Mutating a minibinder against an archaeal HEPN domain protein

The target is a HEPN domain-containing protein from Hadesarchaea archaeon, with this sequence: MNLRECFEKGLLVKGRASEATVESTIRLAKHSIERAEGNFNMEYFDVAFTLAYQAMLHAARALLFRDGVKERSHACVVVYLKEKYRRNSRLIKYFNLLDSYRISRHEIVYRGGNIPREEASSVIEDAKDFLNTVENILKPQR

The starting design is a 66-residue minibinder: NKEQKEKLAKDFIEDIKALKKISRFPVDDDDDDDDDDDDDEADKWLSDDDKDYIRFLKKLARKLLQ

The predicted pose of the binder on its target:
């Protein structure tokens, strides 16, 4: 599915950008990382994985919301961002990871999830790095 | 401990409210002819994965408060 099809099918929708909504979305991403770390320390690795993935999704949403775009499909979030940032190989790597982790998160919900410690740790680190990168993109330019 | 569990459960409930609030993303097109103007408006903009995540958080919060 390409970007044009995402809009034509209503899986991405144009709306009004709101700085307050972007800020609220980033705050939610930060909260999800903090909770992921707390659950990781209690050795609830499936919970930690899910919360860290959610943080990455919220960070990606903030980029869409800044552009006045609302997603109705998480796959179309990746399609949109890969097109917009196609020249940024670091971001493209994170968008690919986000899509991979979305699939793994589905398995946790369906099967109750047995996430290895190392996988939960990696997703938390990726979420932190991705959120930091997104926050730098969102900073006002001079 | 019990105090940490209660705080975490409250935080999950707050995260659900925040997710629903950002999901009411204002669009330029007029499309608010819904019969019900409470949680149904947020559900209109929630993906299946968002709904699964909300269910997941509610389950965790209930466990923590037992």
């Amino acid at each position: 599915m390409n970007l044009r099809e995402c809009f034509e099918k209503g899986l991405l929708v144009k709306g009004r950008a709101s700085e307050a909504t972007v800020e609220s979305t980033i705050r939610l991403a930060k909260h999800s990382i903090e909770r992921a770390e707390g659950n990781f320390n209690m050795e609830y690795f499936d919970v930690a994985f899910t919360l860290a993935y959610q943080a990455m999704l919220h960070a990606a949403r903030a980029l869409l919301f800044r552009d006045g775009v609302k997603e109705r499909s998480h796959a179309c979030v990746v399609v949109y961002l890969k097109e917009k940032y196609r020249r940024n190989s670091r971001l493209i790597k994170y968008f690919n990871l986000l899509d991979s982790y979305r699939i793994s998160r589905h398995e946790i919900v369906y099967r109750g999830g047995n996430i290895p410690r190392e996988e939960a740790s990696s997703v938390i680190e990726d979420a932190k790095d991705f959120l930091n990168t997104v926050e730098n993109i969102l900073k006002p330019q001079r | 401990n019990k105090e940490q569990k209660e705080k975490l459960a409250k935080d999950f409930i707050e995260d659900i409210k925040a997710l629903k609030k950002i999901s009411r993303f204002p669009v330029d097109d007029d499309d608010d002819d819904d019969d019900d103007d409470d949680d149904d408006e947020a559900d209109k903009w929630l993906s299946d994965d968002d709904k699964d995540y909300i269910r997941f958080l509610k389950k965790l919060a209930r466990k923590l408060l037992q």

Every structure and every judgment about binding here comes from computation, and none from experiment.

What happens when the binder's first helix takes Asp11→Glu and Phe12→Leu? The variant ranks about level with the starting design. Glu11 keeps the salt bridge and packing with target Arg35 but loses the backbone hydrogen bond to it. The smaller Leu12 gives up the phenylalanine's contact with target Leu51 and only grazes Arg35. Neither mutation is kept.

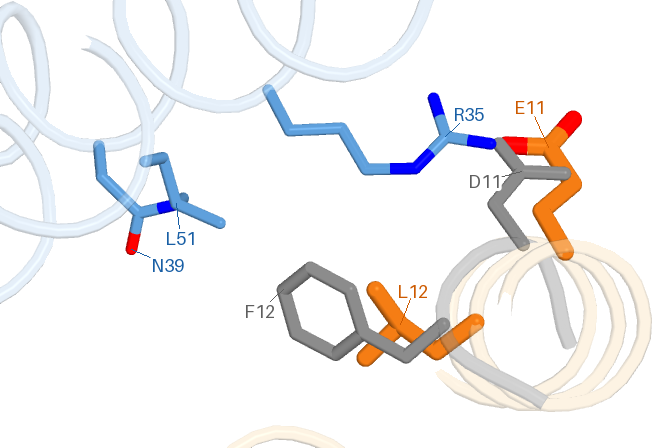
Asp11→Glu and Phe12→Leu near target Arg35, Asn39 and Leu51, with old side chains gray, new ones orange and target residues blue. Dashes in these pictures mark polar contacts in a single prediction; the text counts only contacts that most of the models share.

How does the binder fare with Val27→Ser, at the end of the first helix, and Trp45→Glu, in the long loop? It ranks lower. Trp45 lies against target Val13, Lys70 and Arg72, whereas Glu45 reaches only Arg72, and position 27 goes from faint contact to nothing steady. The pose shifts, costing binder Ser47 its hydrogen bond to target His74. Losing the broad indole ring is a plausible cause, though the mutations are not tested separately.

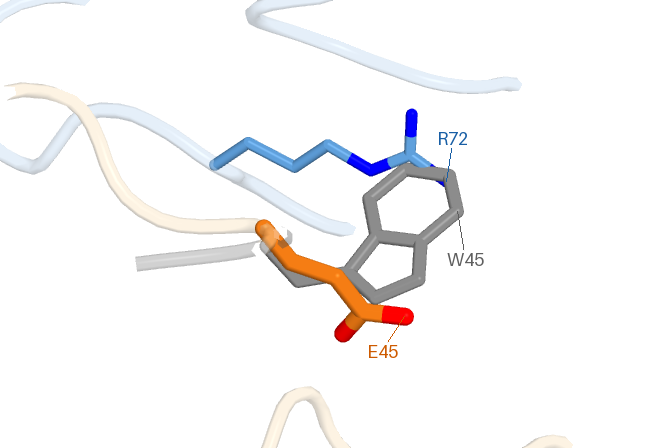
Trp45→Glu beside target Arg72, with the old binder laid onto the new pose.

What about Ile22→Leu in the first helix, together with Trp45→Phe? The calculation disfavors the pair. Ile22 touches target Ser24, Thr25 and Phe65; leucine, which branches farther from the backbone, touches Thr25 and Leu28. Phe45 retains target Arg72 and makes a backbone hydrogen bond to Lys70, but no longer packs on Val13 or Lys70. Either change in shape could be responsible.

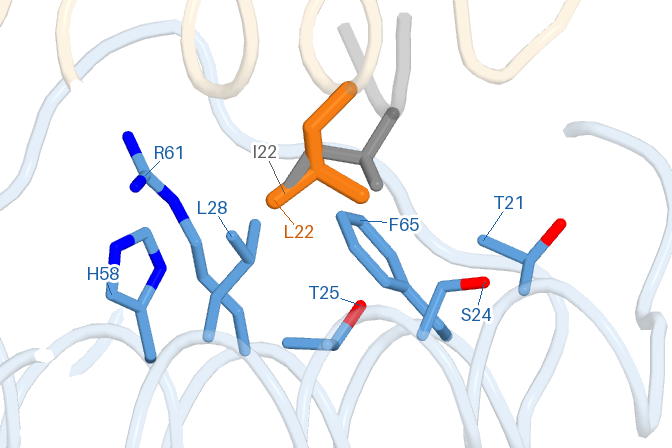
Ile22→Leu among target residues including Ser24, Thr25, Leu28 and Phe65.

Does Asp33→Glu, in the acidic loop, make a difference? The ranking hardly moves, and Asp33 stays. Both residues are negatively charged, and neither has a steady contact with the target. Elsewhere, binder Asp50 loses its hydrogen bond to target His74 without apparent cost.

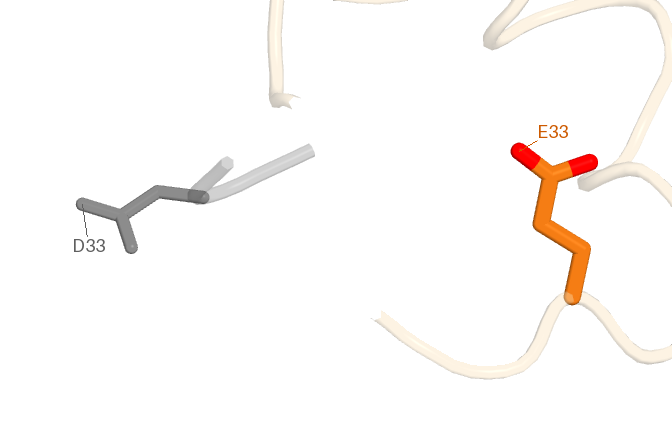
Asp33→Glu, with the old binder laid onto the new pose and no target residue close enough to draw.

And Asp36→Glu, farther along that loop? This variant comes out even in the prediction and is set aside. Neither side chain engages the target consistently, so the extra methylene group probably has nothing to act on.

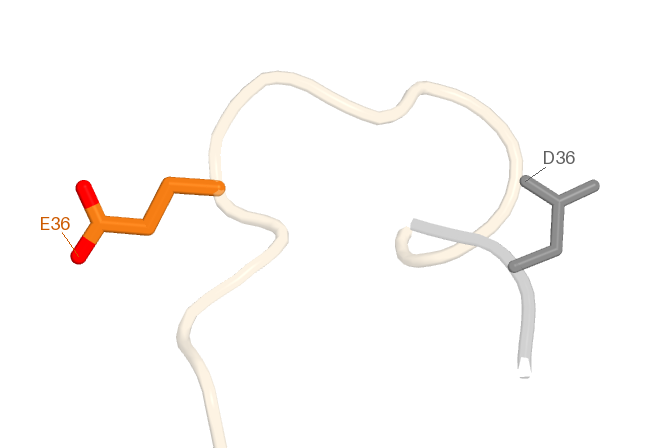
Asp36→Glu, with the old binder laid onto the new pose and no target residue within drawing range.

What does Pro26→Trp do near the end of the first helix? It is expected neither to help nor to hurt. The backbone of Pro26 hydrogen-bonds to that of target Arg16. Trp26 loses this bond and rests on target Gly15, while binder Leu8 picks up target Met42. The gains may simply offset the loss, and proline remains.

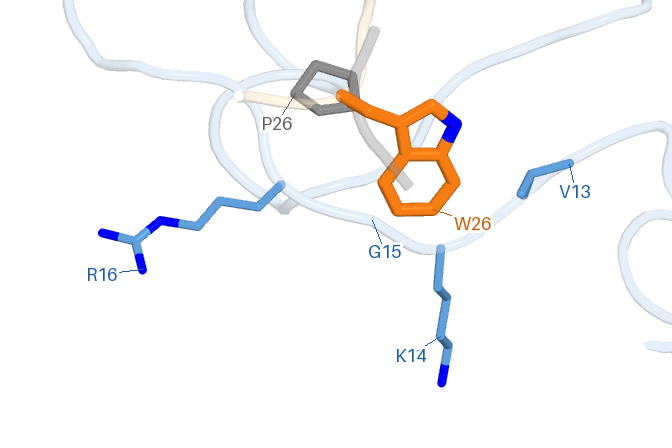
Pro26→Trp beside target Val13, Lys14, Gly15 and Arg16.

How does Tyr53→Arg, in the binder's second helix, compare? It ranks lower. The tyrosine packs against target Thr50, Leu51 and Gln54, but with arginine the binder cannot be placed reliably, so there are no new contacts to interpret. A flexible, charged side chain is probably a poor substitute for a flat ring on this uncharged patch.

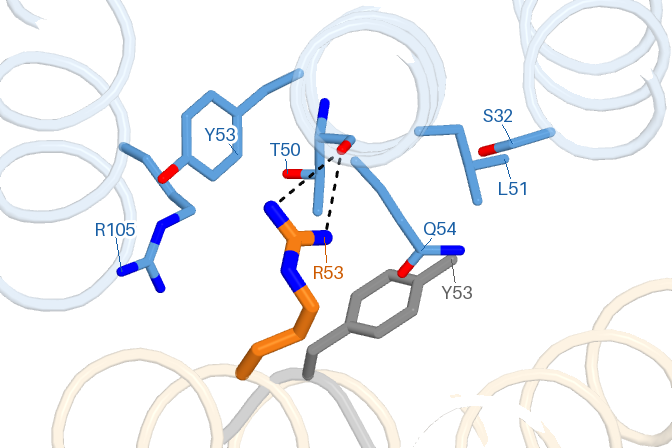
Binder Tyr53→Arg near target Thr50, Leu51, Gln54 and Arg105.

What if Phe12→Leu is paired with Leu60→Arg in the second helix? The variant comes out ahead in the prediction and becomes the best design so far. This time Leu12 keeps the contact with target Leu51 and also packs on Arg35. Arg60 lies on target Val47 as the leucine did, presumably using the hydrocarbon part of its side chain. These modest changes do not reveal which mutation supplies the gain, and both are carried forward.

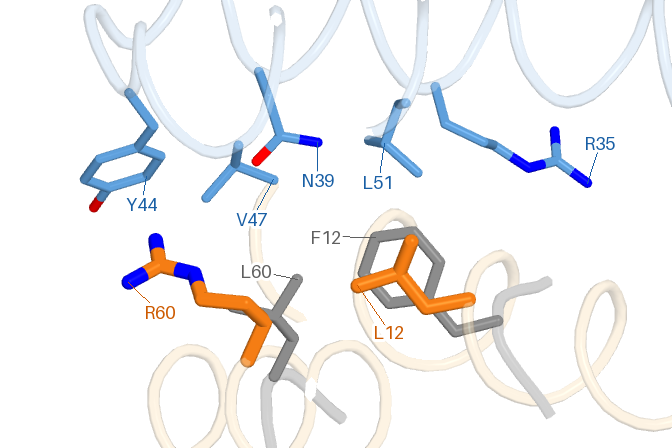
Phe12→Leu and Leu60→Arg near target Arg35, Tyr44, Val47 and Leu51.

What follows from Asp50→Trp, early in the second helix? The calculation strongly disfavors it. Although close to the like-charged target Glu71, Asp50 forms a salt bridge with target Arg61 and a hydrogen bond to His74. Tryptophan leaves the binder without a dependable pose. The likely explanation is that a bulky, neutral ring neither pairs with the arginine nor fits this polar site.

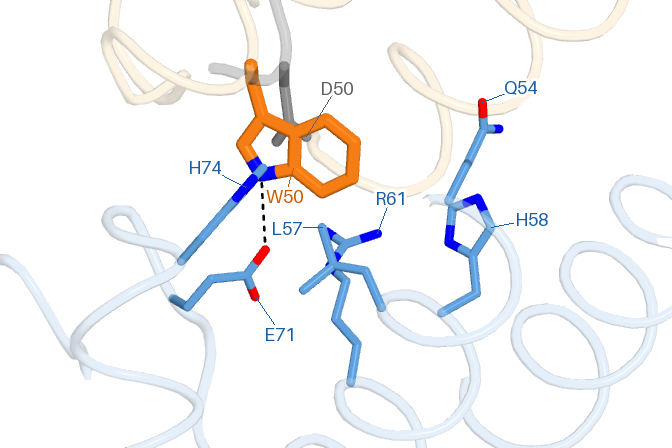
Asp50→Trp near target His58, Arg61, Glu71 and His74.

Where does Phe25→Met, in the first helix, leave the design? It ranks far higher and is the new best design so far. Phe25 sits on target Lys14, Gly15, Val69 and Lys70, whereas Met25 settles on Thr21 and Ser24 in a target helix. At the other end of the binder's helix, Gln4 gains target Met42, and Leu8 gains Asn39 and Tyr44. Some contacts go, including the salt bridge from binder Asp11 to target Arg35. The slimmer, more flexible methionine seems to let the whole helix seat differently.

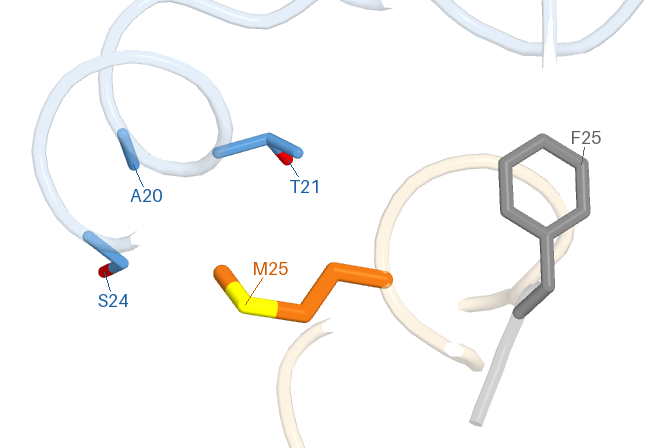
Phe25→Met beside target Ala20, Thr21 and Ser24, with the old binder laid onto the new pose.

What is the effect of Asp49→Val at the start of the second helix? It is expected to hurt a great deal. Asp49 rests against target His74, while Val49 moves to the target's Tyr53 and Arg102. Binder Gln4 also loses target Met42, and Leu8 loses Gly38 and Asn39. Aspartate may suit the nearby basic residues and the start of a helix better than a branched, nonpolar side chain.

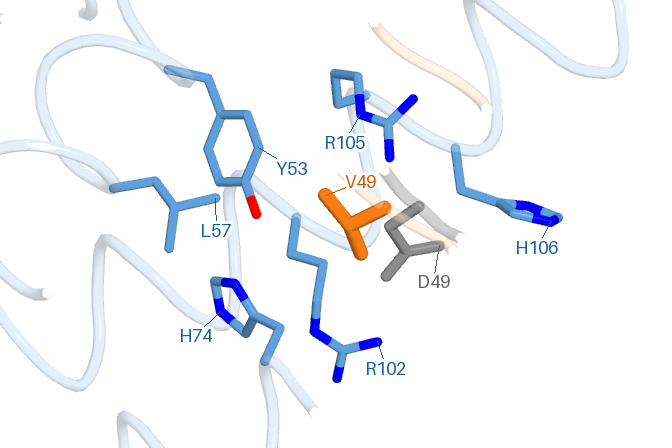
Asp49→Val near the target's Tyr53, His74, Arg102 and Arg105.

How does Asp11→Glu do on its own, in the current design? It comes out behind in the prediction. Glu11 still packs on target Arg35 but loses the backbone hydrogen bond. Binder Glu14 gains a salt bridge to Arg35, while in the second helix Asp52, Phe56 and Leu57 lose target Val109, Asp46 and Leu51, respectively. Since the mutation was tolerated in the earlier pair, the cost of the longer side chain may depend on how the helix is seated.

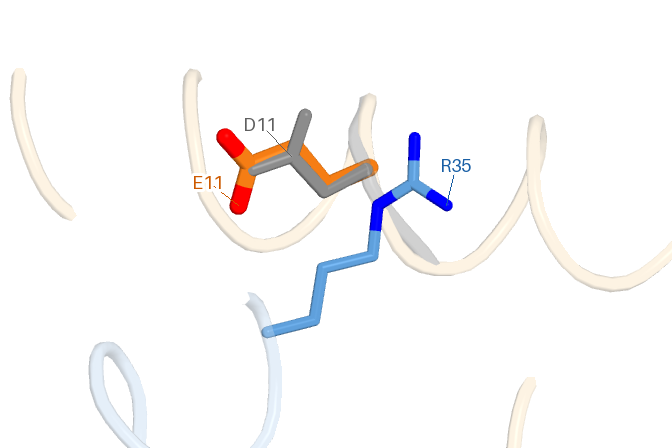
Asp11→Glu beside target Arg35.

What comes of Val27→Asp, where the first helix ends? The variant ranks much lower. In the best design so far, Val27 packs on target Lys70; Asp27 merely brushes Arg16 and forms no salt bridge with either. Binder Met25 also loses target Thr21, and Trp45 loses its packing on Lys70. Valine's nonpolar contact appears to support this corner of the interface in a way that a negative charge does not.

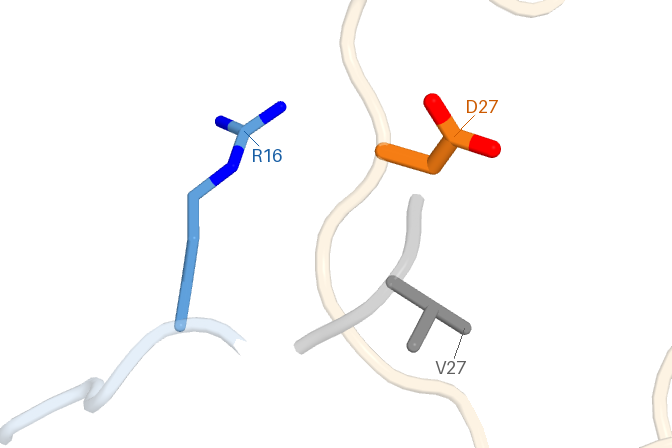
Val27→Asp near target Arg16, with the old binder laid onto the new pose.

How do Asp28→Ser in the loop and Tyr53→Ser in the second helix work together? They are disfavored by the calculation. Ser28 loses the backbone hydrogen bond to target Arg16. Ser53 trades the ring's packing on target Thr50 and Gln54 for hydrogen bonds to Gln54 and Arg105. As with arginine at position 53, the missing ring may matter, but here the loop mutation could share the blame.

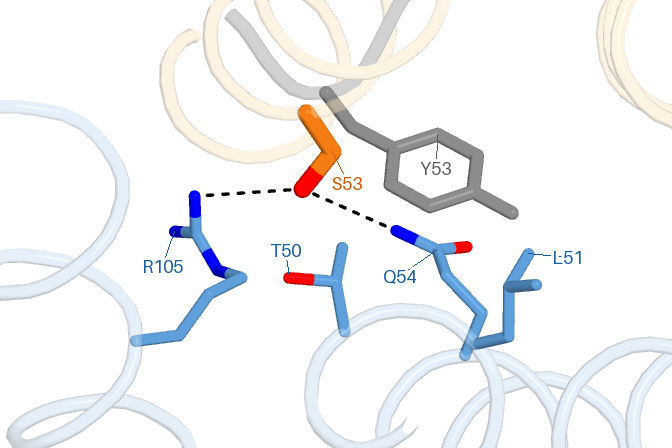
Binder Tyr53→Ser near target Thr50, Leu51, Gln54 and Arg105.

What does the calculation make of Leu19→Phe in the first helix? It puts the variant far behind. Leu19 makes only light contact with target Leu28, Gln54, His58 and Arg61, and Phe19 packs on His58. Meanwhile binder Leu8 loses target Gly38 and Asn39, and Asp11 exchanges its backbone hydrogen bond to Arg35 for a salt bridge. The larger ring may push the helix out of its preferred position, so light contact need not mean spare room.

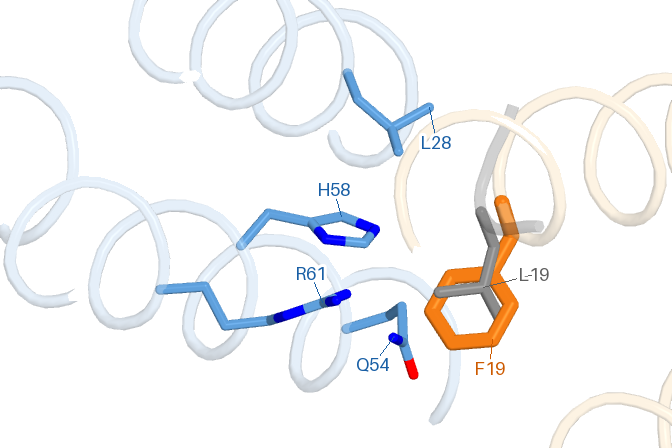
Leu19→Phe among target Leu28, Gln54, His58 and Arg61.

What about one mutation in each helix, Asp15→Asn and Leu57→Gln? Together they are expected to hurt badly. Asp15 makes a salt bridge with target Arg35 and a hydrogen bond to Ser32. Neutral Asn15 loses both, though it still touches Arg35 and hydrogen-bonds to target Gln54. Polar Gln57 only skims target Leu51, on which Leu57 packs. A charge pair and a hydrophobic contact go at once, and their costs cannot be separated.

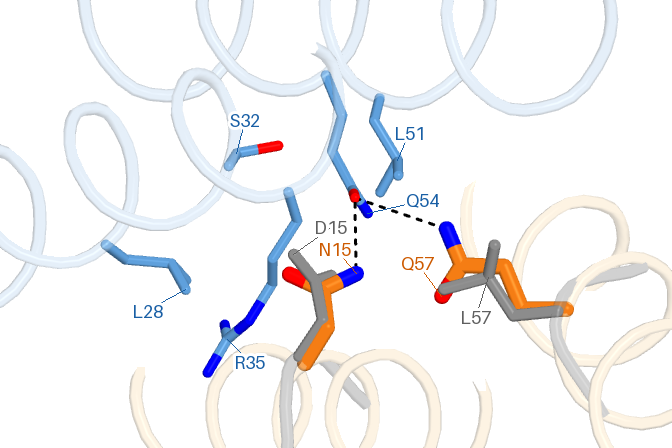
Asp15→Asn and Leu57→Gln near target Ser32, Arg35, Leu51 and Gln54.

How does the design respond to Asp29→Arg in the loop with Asp49→Asn in the second helix? It ranks far lower. Asp29 lightly touches target Arg16, and Arg29 has no steady partner. Asn49 keeps the packing on target His74 and even adds a hydrogen bond, so the local contacts explain little. Both mutations remove negative charge near basic target residues, which could be the cause, but neither is tested alone.

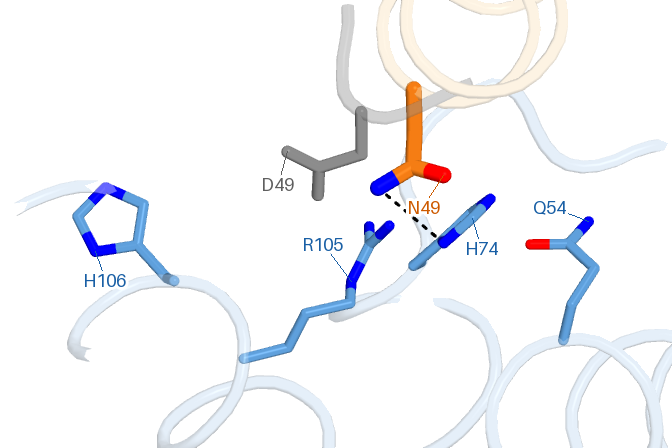
Asp49→Asn near target Gln54, His74, Arg105 and His106.

The best design overall carries Phe12→Leu, Phe25→Met and Leu60→Arg. It ranks far above the start, and its interface is predicted with confidence: NKEQKEKLAKDLIEDIKALKKISRMPVDDDDDDDDDDDDDEADKWLSDDDKDYIRFLKKRARKLLQ

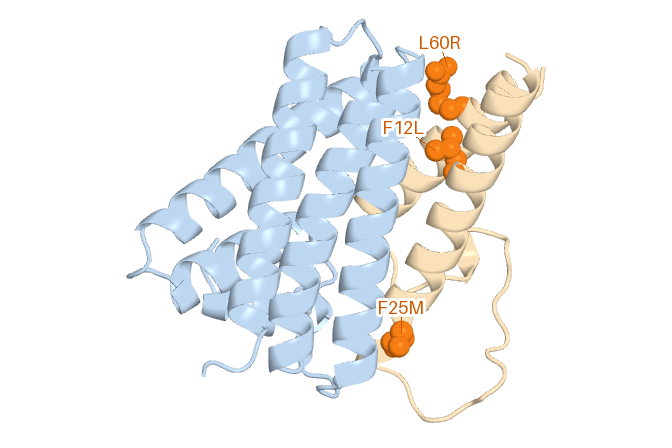
The final complex, with the target pale blue, the binder pale orange and the side chains that differ from the start as orange spheres.

The predictions favor a binder that lays two helices against this target, with mostly medium-sized nonpolar side chains along the first. Leu8 meets target Gly38, Asn39, Met42 and Tyr44, Leu12 meets Leu51, and Ile22 meets Ser24, Thr25 and Leu28. Met25, the clearest single gain, covers target Thr21 and Ser24. Around the loop, the favored design keeps Val27 on target Lys70 and Trp45 on Val13, Lys70 and Arg72. Its second helix places aromatic Tyr53 and Phe56 around target Thr50, Leu57 on Leu51, and Arg60 on Val47, where the arginine also forms a salt bridge with target Asp46.

The calculation also favors short acidic side chains facing the target's basic sites: Asp11 and Asp15 at Arg35, Asp49 at His74, and Asp50 at Arg61 and His74. The evidence for positions 15 and 45 comes only from paired mutations. In the binder, the predictions argue against phenylalanine at 19 or 25, aspartate at 27, valine at 49, tryptophan at 50 and loss of the ring at 53, while swapping aspartate for glutamate at 33 or 36 matters little. One added bond is a poor guide to predicted binding: the salt bridge from binder Asp11 to target Arg35 disappears with the largest gain and returns in several variants that rank lower.